# Side-chain changes in a minibinder for MntR

The target, the transcriptional regulator MntR from Alphaproteobacteria: MRKPAAERPLPPADDHAARFARQREADRSATAEDYVELIADLIREENEARAVDLARRMGVSQATVNATIGRLQRDGLVETKPYRGLFLTEAGQAMATAAKTRHDLVVRFLIAVGLDPETAEEDAEGLEHHASDKALAAFARFLETRSSGGE

The starting design, a 92-residue minibinder: GEEEMKRKIAAVAALLAALKKELERLIEKYGLSEKTIKFMRYNLLFGLVLVLGAQRAESPEVKRAIVEEAEKTAKMIAKLLKEIEEEQKAAQ

Here is the predicted structure of the unmutated complex.
Amino acid sequence: MRKPAAERPLPPADDHAARFARQREADRSATAEDYVELIADLIREENEARAVDLARRMGVSQATVNATIGRLQRDGLVETKPYRGLFLTEAGQAMATAAKTRHDLVVRFLIAVGLDPETAEEDAEGLEHHASDKALAAFARFLETRSSGGE
Amino acid sequence: GEEEMKRKIAAVAALLAALKKELERLIEKYGLSEKTIKFMRYNLLFGLVLVLGAQRAESPEVKRAIVEEAEKTAKMIAKLLKEIEEEQKAAQ
């Protein structure tokens, strides 16, 4: 039997929290991936990565960047070196590489389904952290088996 | 068979279209937060992209895999929209 929502109490707090728990964990993981990918890009293109550059490019405060870097250090993804700034550990580089591979996969899939390259890059940025591993595997298989028979 | 798969793809597309309209109704009626709106719109976009991919896939196995992900996405969106409205009604 269904009651009008206006006459029912709120769902229990733990049911409500469980609904969003997966999203909160995905957001935290996506943040780490964005940071390590940006650090890798800065090192490749500018030979160094500094927290001030991360704050500028991520559009967040220096305090937020410093807190995130501290977490990435505790997680074994990032290191600092005197006079040289930020560096990726082996695990941090692996994460950055995996994130770039996933980004490229989503972009290629979006182009294959009809988006122009500029839109595909933008939409991939918003979608790539929310696609399940099964969805990503399906994208990869689609691209491997795609024929030119589209309309 | 092939006709069954076409029917499933059309059903998922129709469901996503209905869910998009339902999201817009909730936005207009309750004024949902910008974060919630963006999150739901990305999930709807993802569902649409999956439908387009399923339509274009020529391998039956790939098409079936993409349709399955589209169905899961649509069901998740439907559940979230229902829970969002229940929260909004309880808050009024």

The site is mostly helical, with a hydrophobic patch formed by target F109, L110, V113, L127, F139 and F142 and a polar edge at D123, H130, S132 and K134. The binder lays its second and third helices across it and also reaches the target's N-terminal region.

None of these binders has been made or assayed, so all structures and outcomes are computed. Each step mutates the parent sequence, meaning the best design so far, and its mutations are kept only if the variant improves on it.

## The hydrophobic patch and its edges

Step 1 changes A to L at position 57, E to W at position 61 and E to W at position 69, and is predicted to weaken binding greatly. In the parent, binder A57 rests on target F142, binder E69 hydrogen-bonds to target S132, and position 61 has no regular partner. The variant cannot be placed reliably; a bulky ring may suit the polar edge poorly, but any of the three could be responsible.

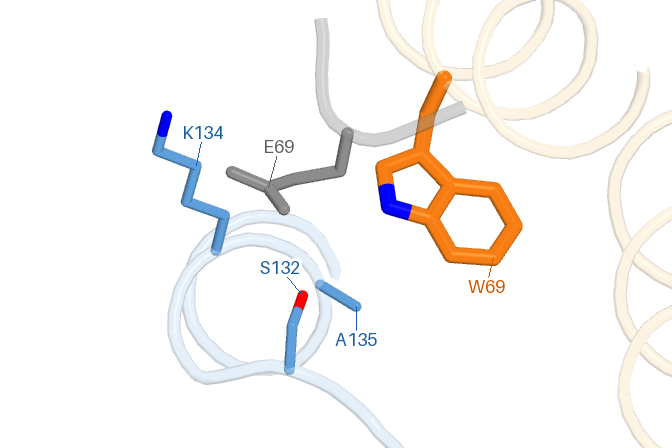
E to W at position 69 beside target S132, K134 and A135, with the old side chain gray, the new one orange and target residues blue. Each close-up shows one of several predicted models, with close polar atoms joined by dashes; the text counts only contacts that most of the models share.

Step 2 pairs L to H at position 45 with E to L at position 61, and predicted affinity is far lower. Binder L45 lies against target D123 and L127, and no dependable complex emerges for the variant. Since position 61 has no stable contact to lose, I suspect the polar histidine.

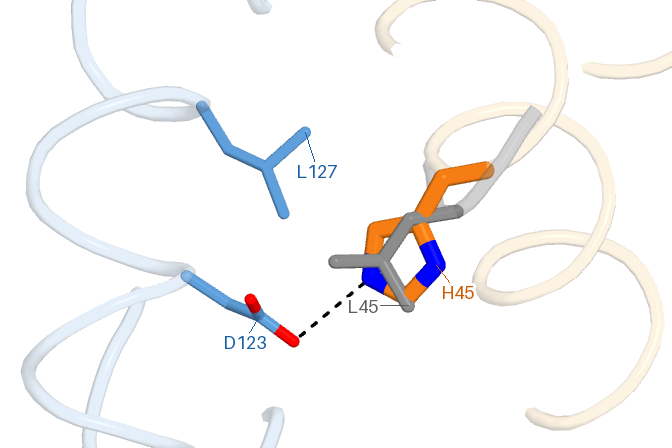
L to H at position 45, with target D123 and L127.

Step 3 combines R to E at position 56, E to V at position 58 and V to W at position 62, and is predicted to be strongly deleterious. Binder R56 and V62 both lean on target F142, while binder E58 only grazes the target's tail. The new binding mode is uncertain, though charge reversal and added bulk could each disturb the packing around that ring.

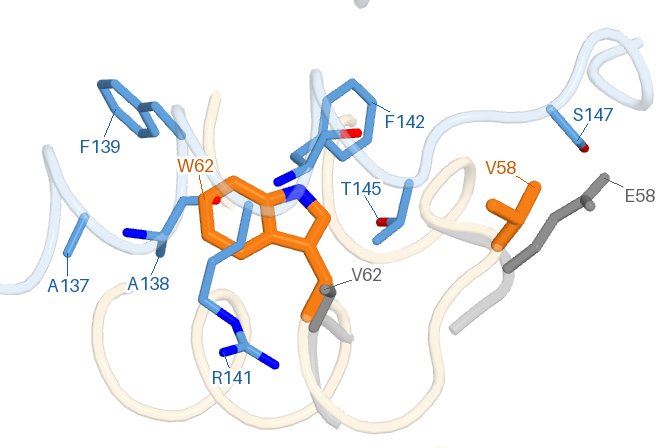
V to W at position 62 and E to V at position 58, overlaid on the parent pose near target R141, F142 and T145.

Step 4, F to I at position 46 with L to Y at position 52, is predicted to diminish binding sharply. The parent's F46 sits against target A131 and F139, and its L52 brushes target V113. With no trustworthy model of the variant complex, the two effects cannot be separated.

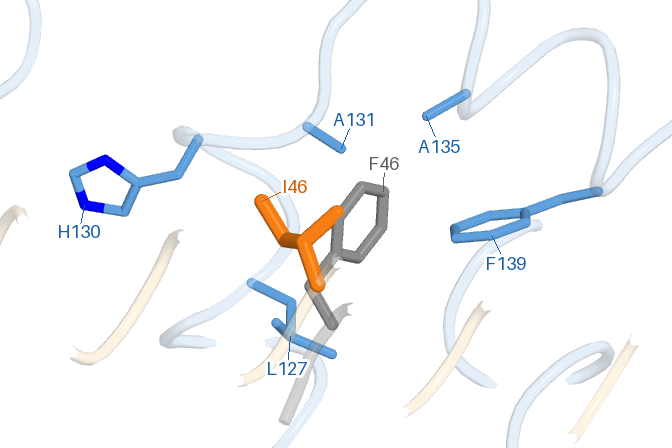
F to I at position 46 among target L127, H130, A131, A135 and F139.

Step 5 makes V to I at position 49 and A to E at position 90, and predicted affinity is lower. Binder V49 nestles against target F109 and L110, whereas binder A90 hardly reaches target L10. The variant's placement is unclear, but position 49 may lack room for even one more carbon.

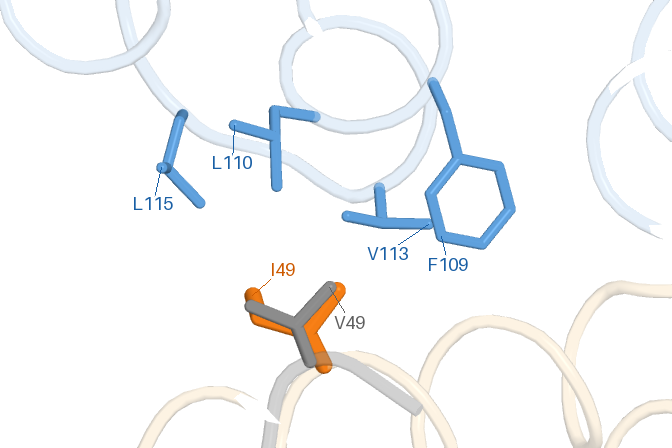
V to I at position 49, facing target F109, L110, V113 and L115.

Step 6 brings L to I at position 50, E to D at position 87 and K to G at position 89, and is predicted to weaken binding severely. In the parent, L50 meets target F139 and E87 forms a salt bridge with target R19. No convincing arrangement results. Altered branching, a shorter acid and a helix-loosening glycine are all plausible costs.

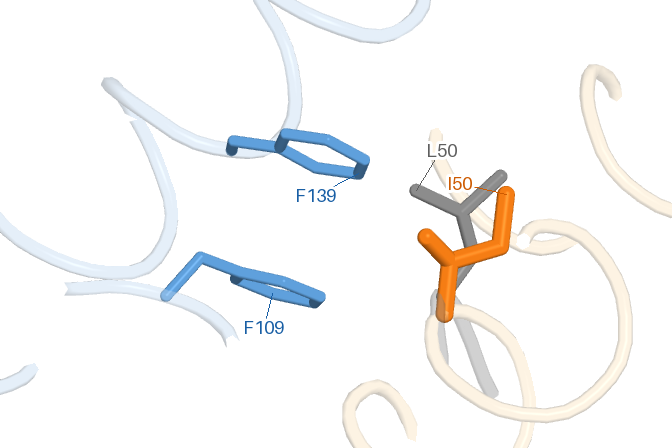
L to I at position 50, with target F109 and F139.

Step 7 changes L to H at position 52 and A to P at position 57, and is far inferior by the score. The complex is poorly defined. Histidine puts polarity beside target V113, and proline may distort the binder loop that touches target F142.

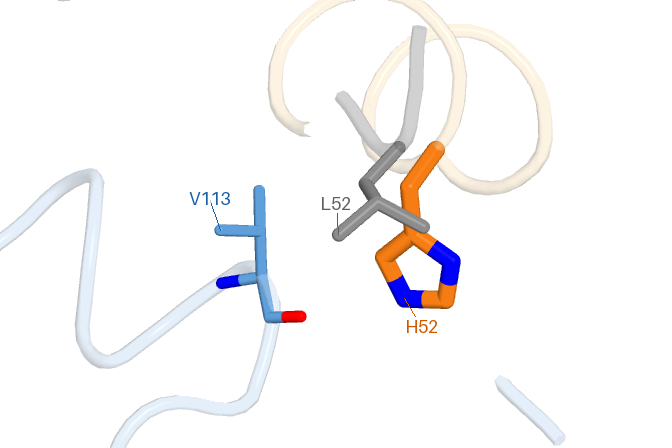
L to H at position 52, superimposed on the parent pose beside target V113.

## Around target F142 and the neighboring rim

Step 8 introduces I to Y at position 66 and E to D at position 87, and predicted affinity is much lower. Binder I66 contacts target F142, where tyrosine may be too large, and aspartate may fall short of target R19. The variant's pose is too uncertain to confirm either idea.

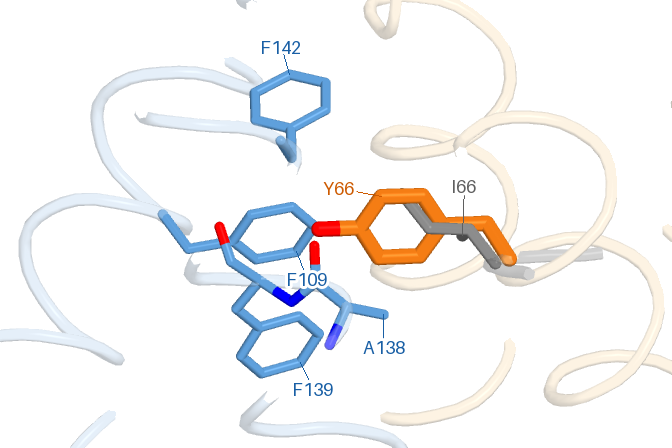
I to Y at position 66, laid onto the parent pose with target F109, A138, F139 and F142.

Step 9 introduces I to L at position 66, E to D at position 83 and E to F at position 87, and is predicted to boost binding greatly. Where isoleucine meets only target F142, leucine also reaches A138 and F139. Binder position 83 has no lasting contact either way, and binder F87 trades the salt bridge for a glancing touch on target P11. Leucine's shape, branching farther from the backbone, is the likeliest explanation, though it is not tested alone. This variant becomes the parent sequence.

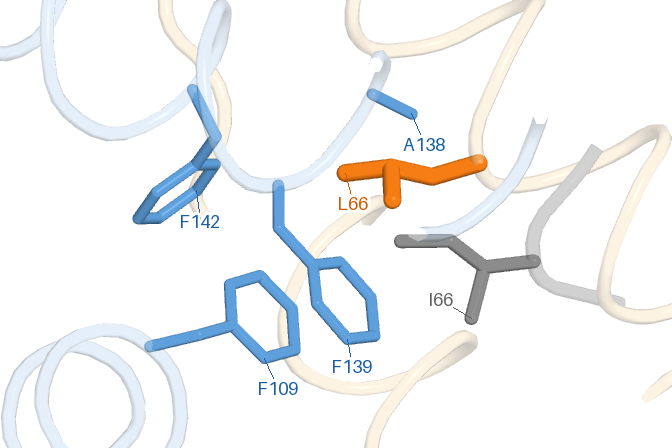
I to L at position 66, with target F109, A138, F139 and F142.

Step 10 makes T to Q at position 36, G to Y at position 53 and F to W at position 87, and is predicted to be highly deleterious. Binder G53 lies just within reach of target F109, V113 and F142. The variant has no reliable placement, perhaps because a ring at this close approach holds the helices apart.

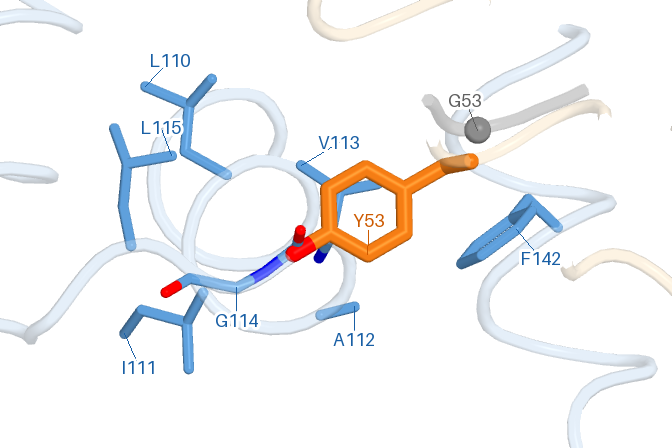
G to Y at position 53, overlaid on the parent pose near target L110, V113 and F142.

Step 11 combines K to Y at position 35, E to S at position 69 and Q to W at position 88, and is predicted to diminish binding. Binder S69 loses glutamate's hydrogen bond to target S132 and most of its packing on K134 and A135, presumably for lack of reach. Binder Y35 gives up the contact with target Q23, and binder W88 finds no consistent partner.

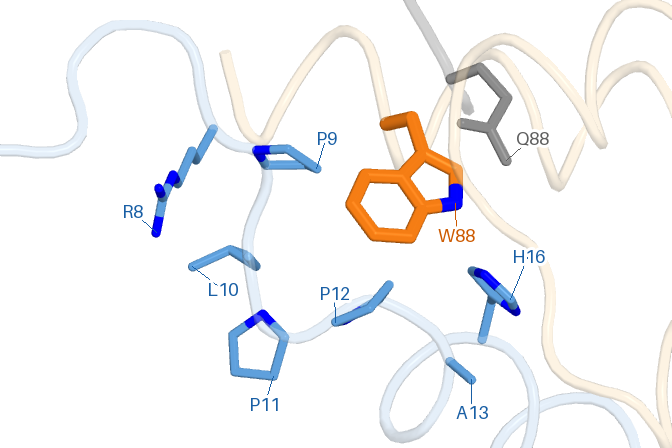
Q to W at position 88, with target R8 through A13 and H16.

With V to M at position 49 and S to T at position 59, step 12 has far lower predicted affinity. Methionine keeps target L110 but exchanges F109 for L115, while threonine settles against target T145. Together with step 5, this suggests that valine's compactness matters, although neither step isolates it.

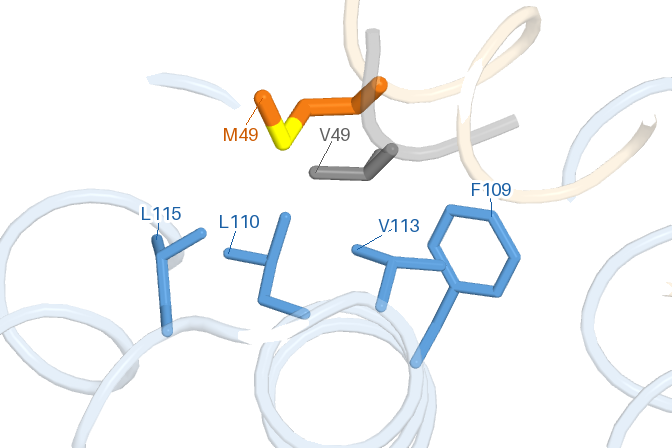
V to M at position 49 among target F109, L110, V113 and L115.

## The H130 side and the flanks of the patch

Step 13 changes F to L at position 46 and F to E at position 87, and is predicted to strengthen binding. Binder L46 keeps target H130 and A131 but lets go of F139, and binder E87 restores the salt bridge to target R19. The binder also shifts, bringing its Y42 and N43 against target H130. The smaller side chain may permit this closer seating, but the salt bridge could matter as much. Both mutations pass into the new parent sequence.

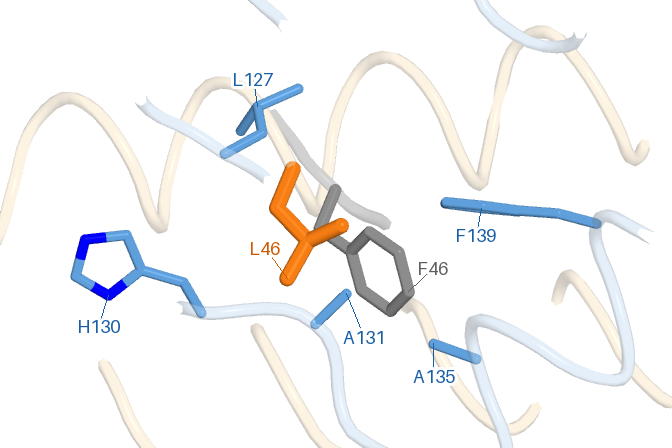
F to L at position 46, with target L127, H130, A131, A135 and F139.

Step 14 makes L to F at position 52, E to R at position 69 and L to I at position 80, and is far inferior by the score. Binder F52 still meets target V113, and position 80 loses only a faint contact. Binder R69 lacks the hydrogen bond to target S132 and puts a positive charge beside target K134, which is probably unfavorable. Farther off, binder Y42 leaves target L127 and binder L46 leaves target H130.

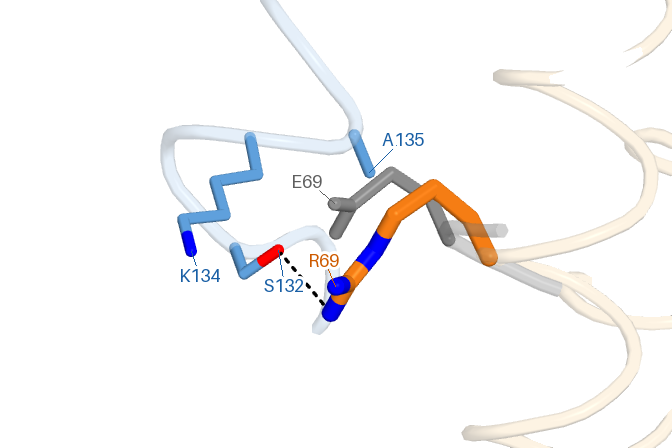
E to R at position 69 beside target S132, K134 and A135.

Step 15 brings Y to V at position 42, G to I at position 53 and R to I at position 56, and is predicted to weaken binding greatly. In the parent, Y42 covers target G126, L127 and H130, and R56 hydrogen-bonds to the backbone of target V113. The new complex is unresolved, but an isoleucine side chain cannot make that bond, and bulk at position 53 is again suspect.

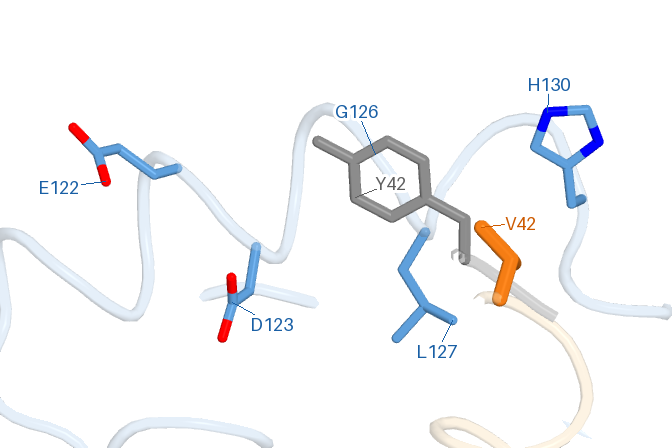
Y to V at position 42, with target E122, D123, G126, L127 and H130.

In step 16, L to Y at position 46, L to M at position 66 and E to Q at position 87 are together predicted to be strongly deleterious. Methionine adds target F139 to leucine's partners, but binder Q87 loses the salt bridge. Binder positions 42, 43 and 46 all come away from target H130, and binder E69 from target K134. Extra contact in the patch apparently cannot repay these losses around it.

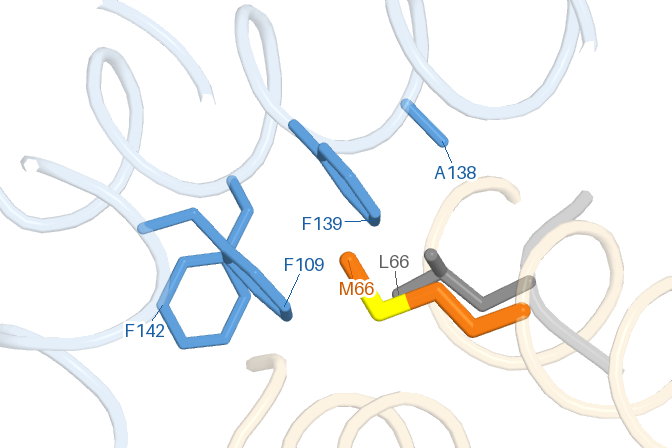
L to M at position 66 among target F109, A138, F139 and F142.

Step 17, N to S at position 43 with R to Q at position 56, is predicted to be roughly neutral, so the parent stays. Glutamine preserves the backbone hydrogen bond to target V113 and the packing on V113 and F142, and adds a hydrogen bond to target R146. Serine only skims target H130. Arginine's charge seems dispensable, though a gain and a loss may be cancelling.

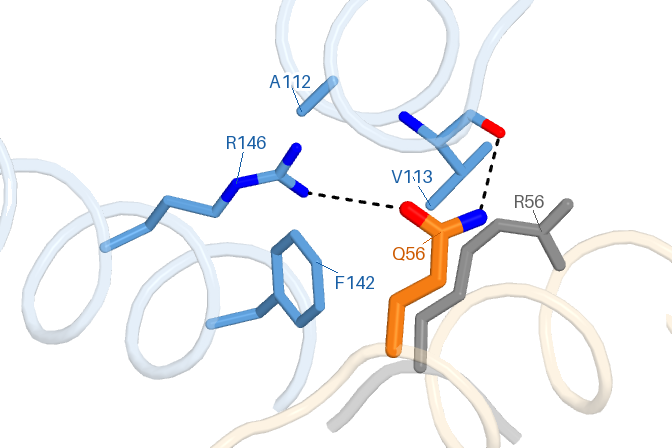
R to Q at position 56, with target A112, V113, F142 and R146.

Step 18 changes Y to S at position 42, V to R at position 67 and A to E at position 90, and predicted affinity is essentially unchanged, so none is kept. Serine replaces the ring's packing with a hydrogen bond to the backbone of target G126, which may compensate. Binder R67 has no regular partner, binder E90 grazes target R8, and the salt bridge to target R19 disappears.

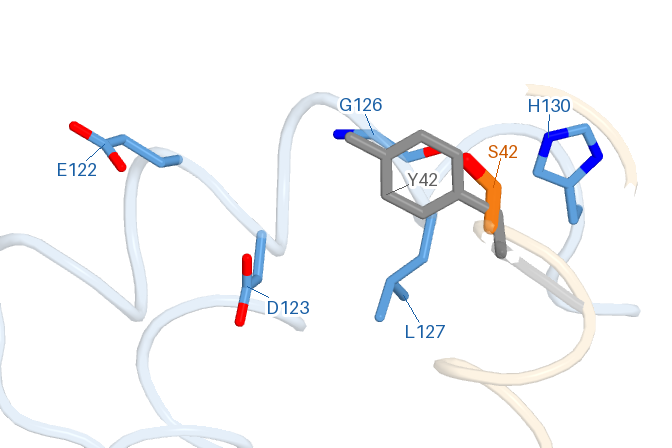
Y to S at position 42 near target E122, D123, G126, L127 and H130.

## What the site asks of a binder

The best design overall is the variant from step 13: GEEEMKRKIAAVAALLAALKKELERLIEKYGLSEKTIKFMRYNLLLGLVLVLGAQRAESPEVKRALVEEAEKTAKMIAKLLKDIEEEQKAAQ

It carries F to L at position 46, I to L at position 66 and E to D at position 83, with position 87 back at glutamate. Its predicted affinity is far higher than that of the start, and its interface is modelled with confidence.

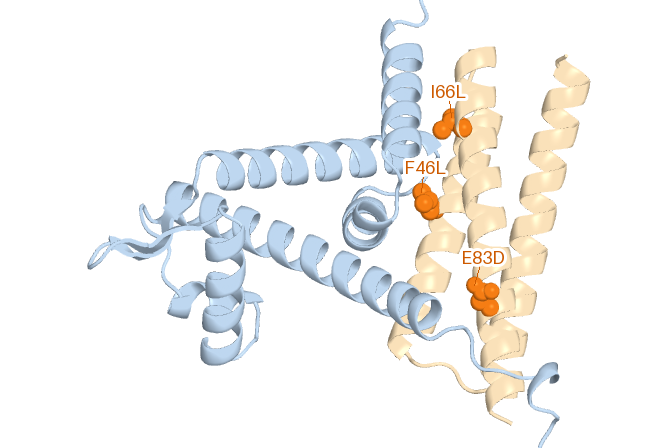
The final complex, with the target pale blue, the binder pale orange and side chains that differ from the start as orange spheres.

The predictions favor modestly sized aliphatic side chains at the center: binder L45 on target L127, L46 on target H130 and A131, V49 on target F109 and L110, L50 on target F139, and L66 among target F109, A138 and F142. Binder A57 and V62 complete the cover of target F142, and glycine is favored at position 53.

At the edges, they favor a long hydrogen-bond donor at binder position 56, arginine or glutamine, for the backbone of target V113, and glutamate at position 69 beside target S132 and K134. Binder Y42 and N43 lie against target H130, though each gives way to serine in a neutral variant. Salt bridges join binder K35 to target D27 and binder E87 to target R19, the latter apparently not essential.

The predictions disfavor variants with more bulk at binder positions 49, 53 or 62, histidine at 45, tyrosine at 46 or 66, or a positive charge at 69. Because every step changes several residues, these preferences are inferences, best supported where different variants agree, as at positions 49, 53 and 69.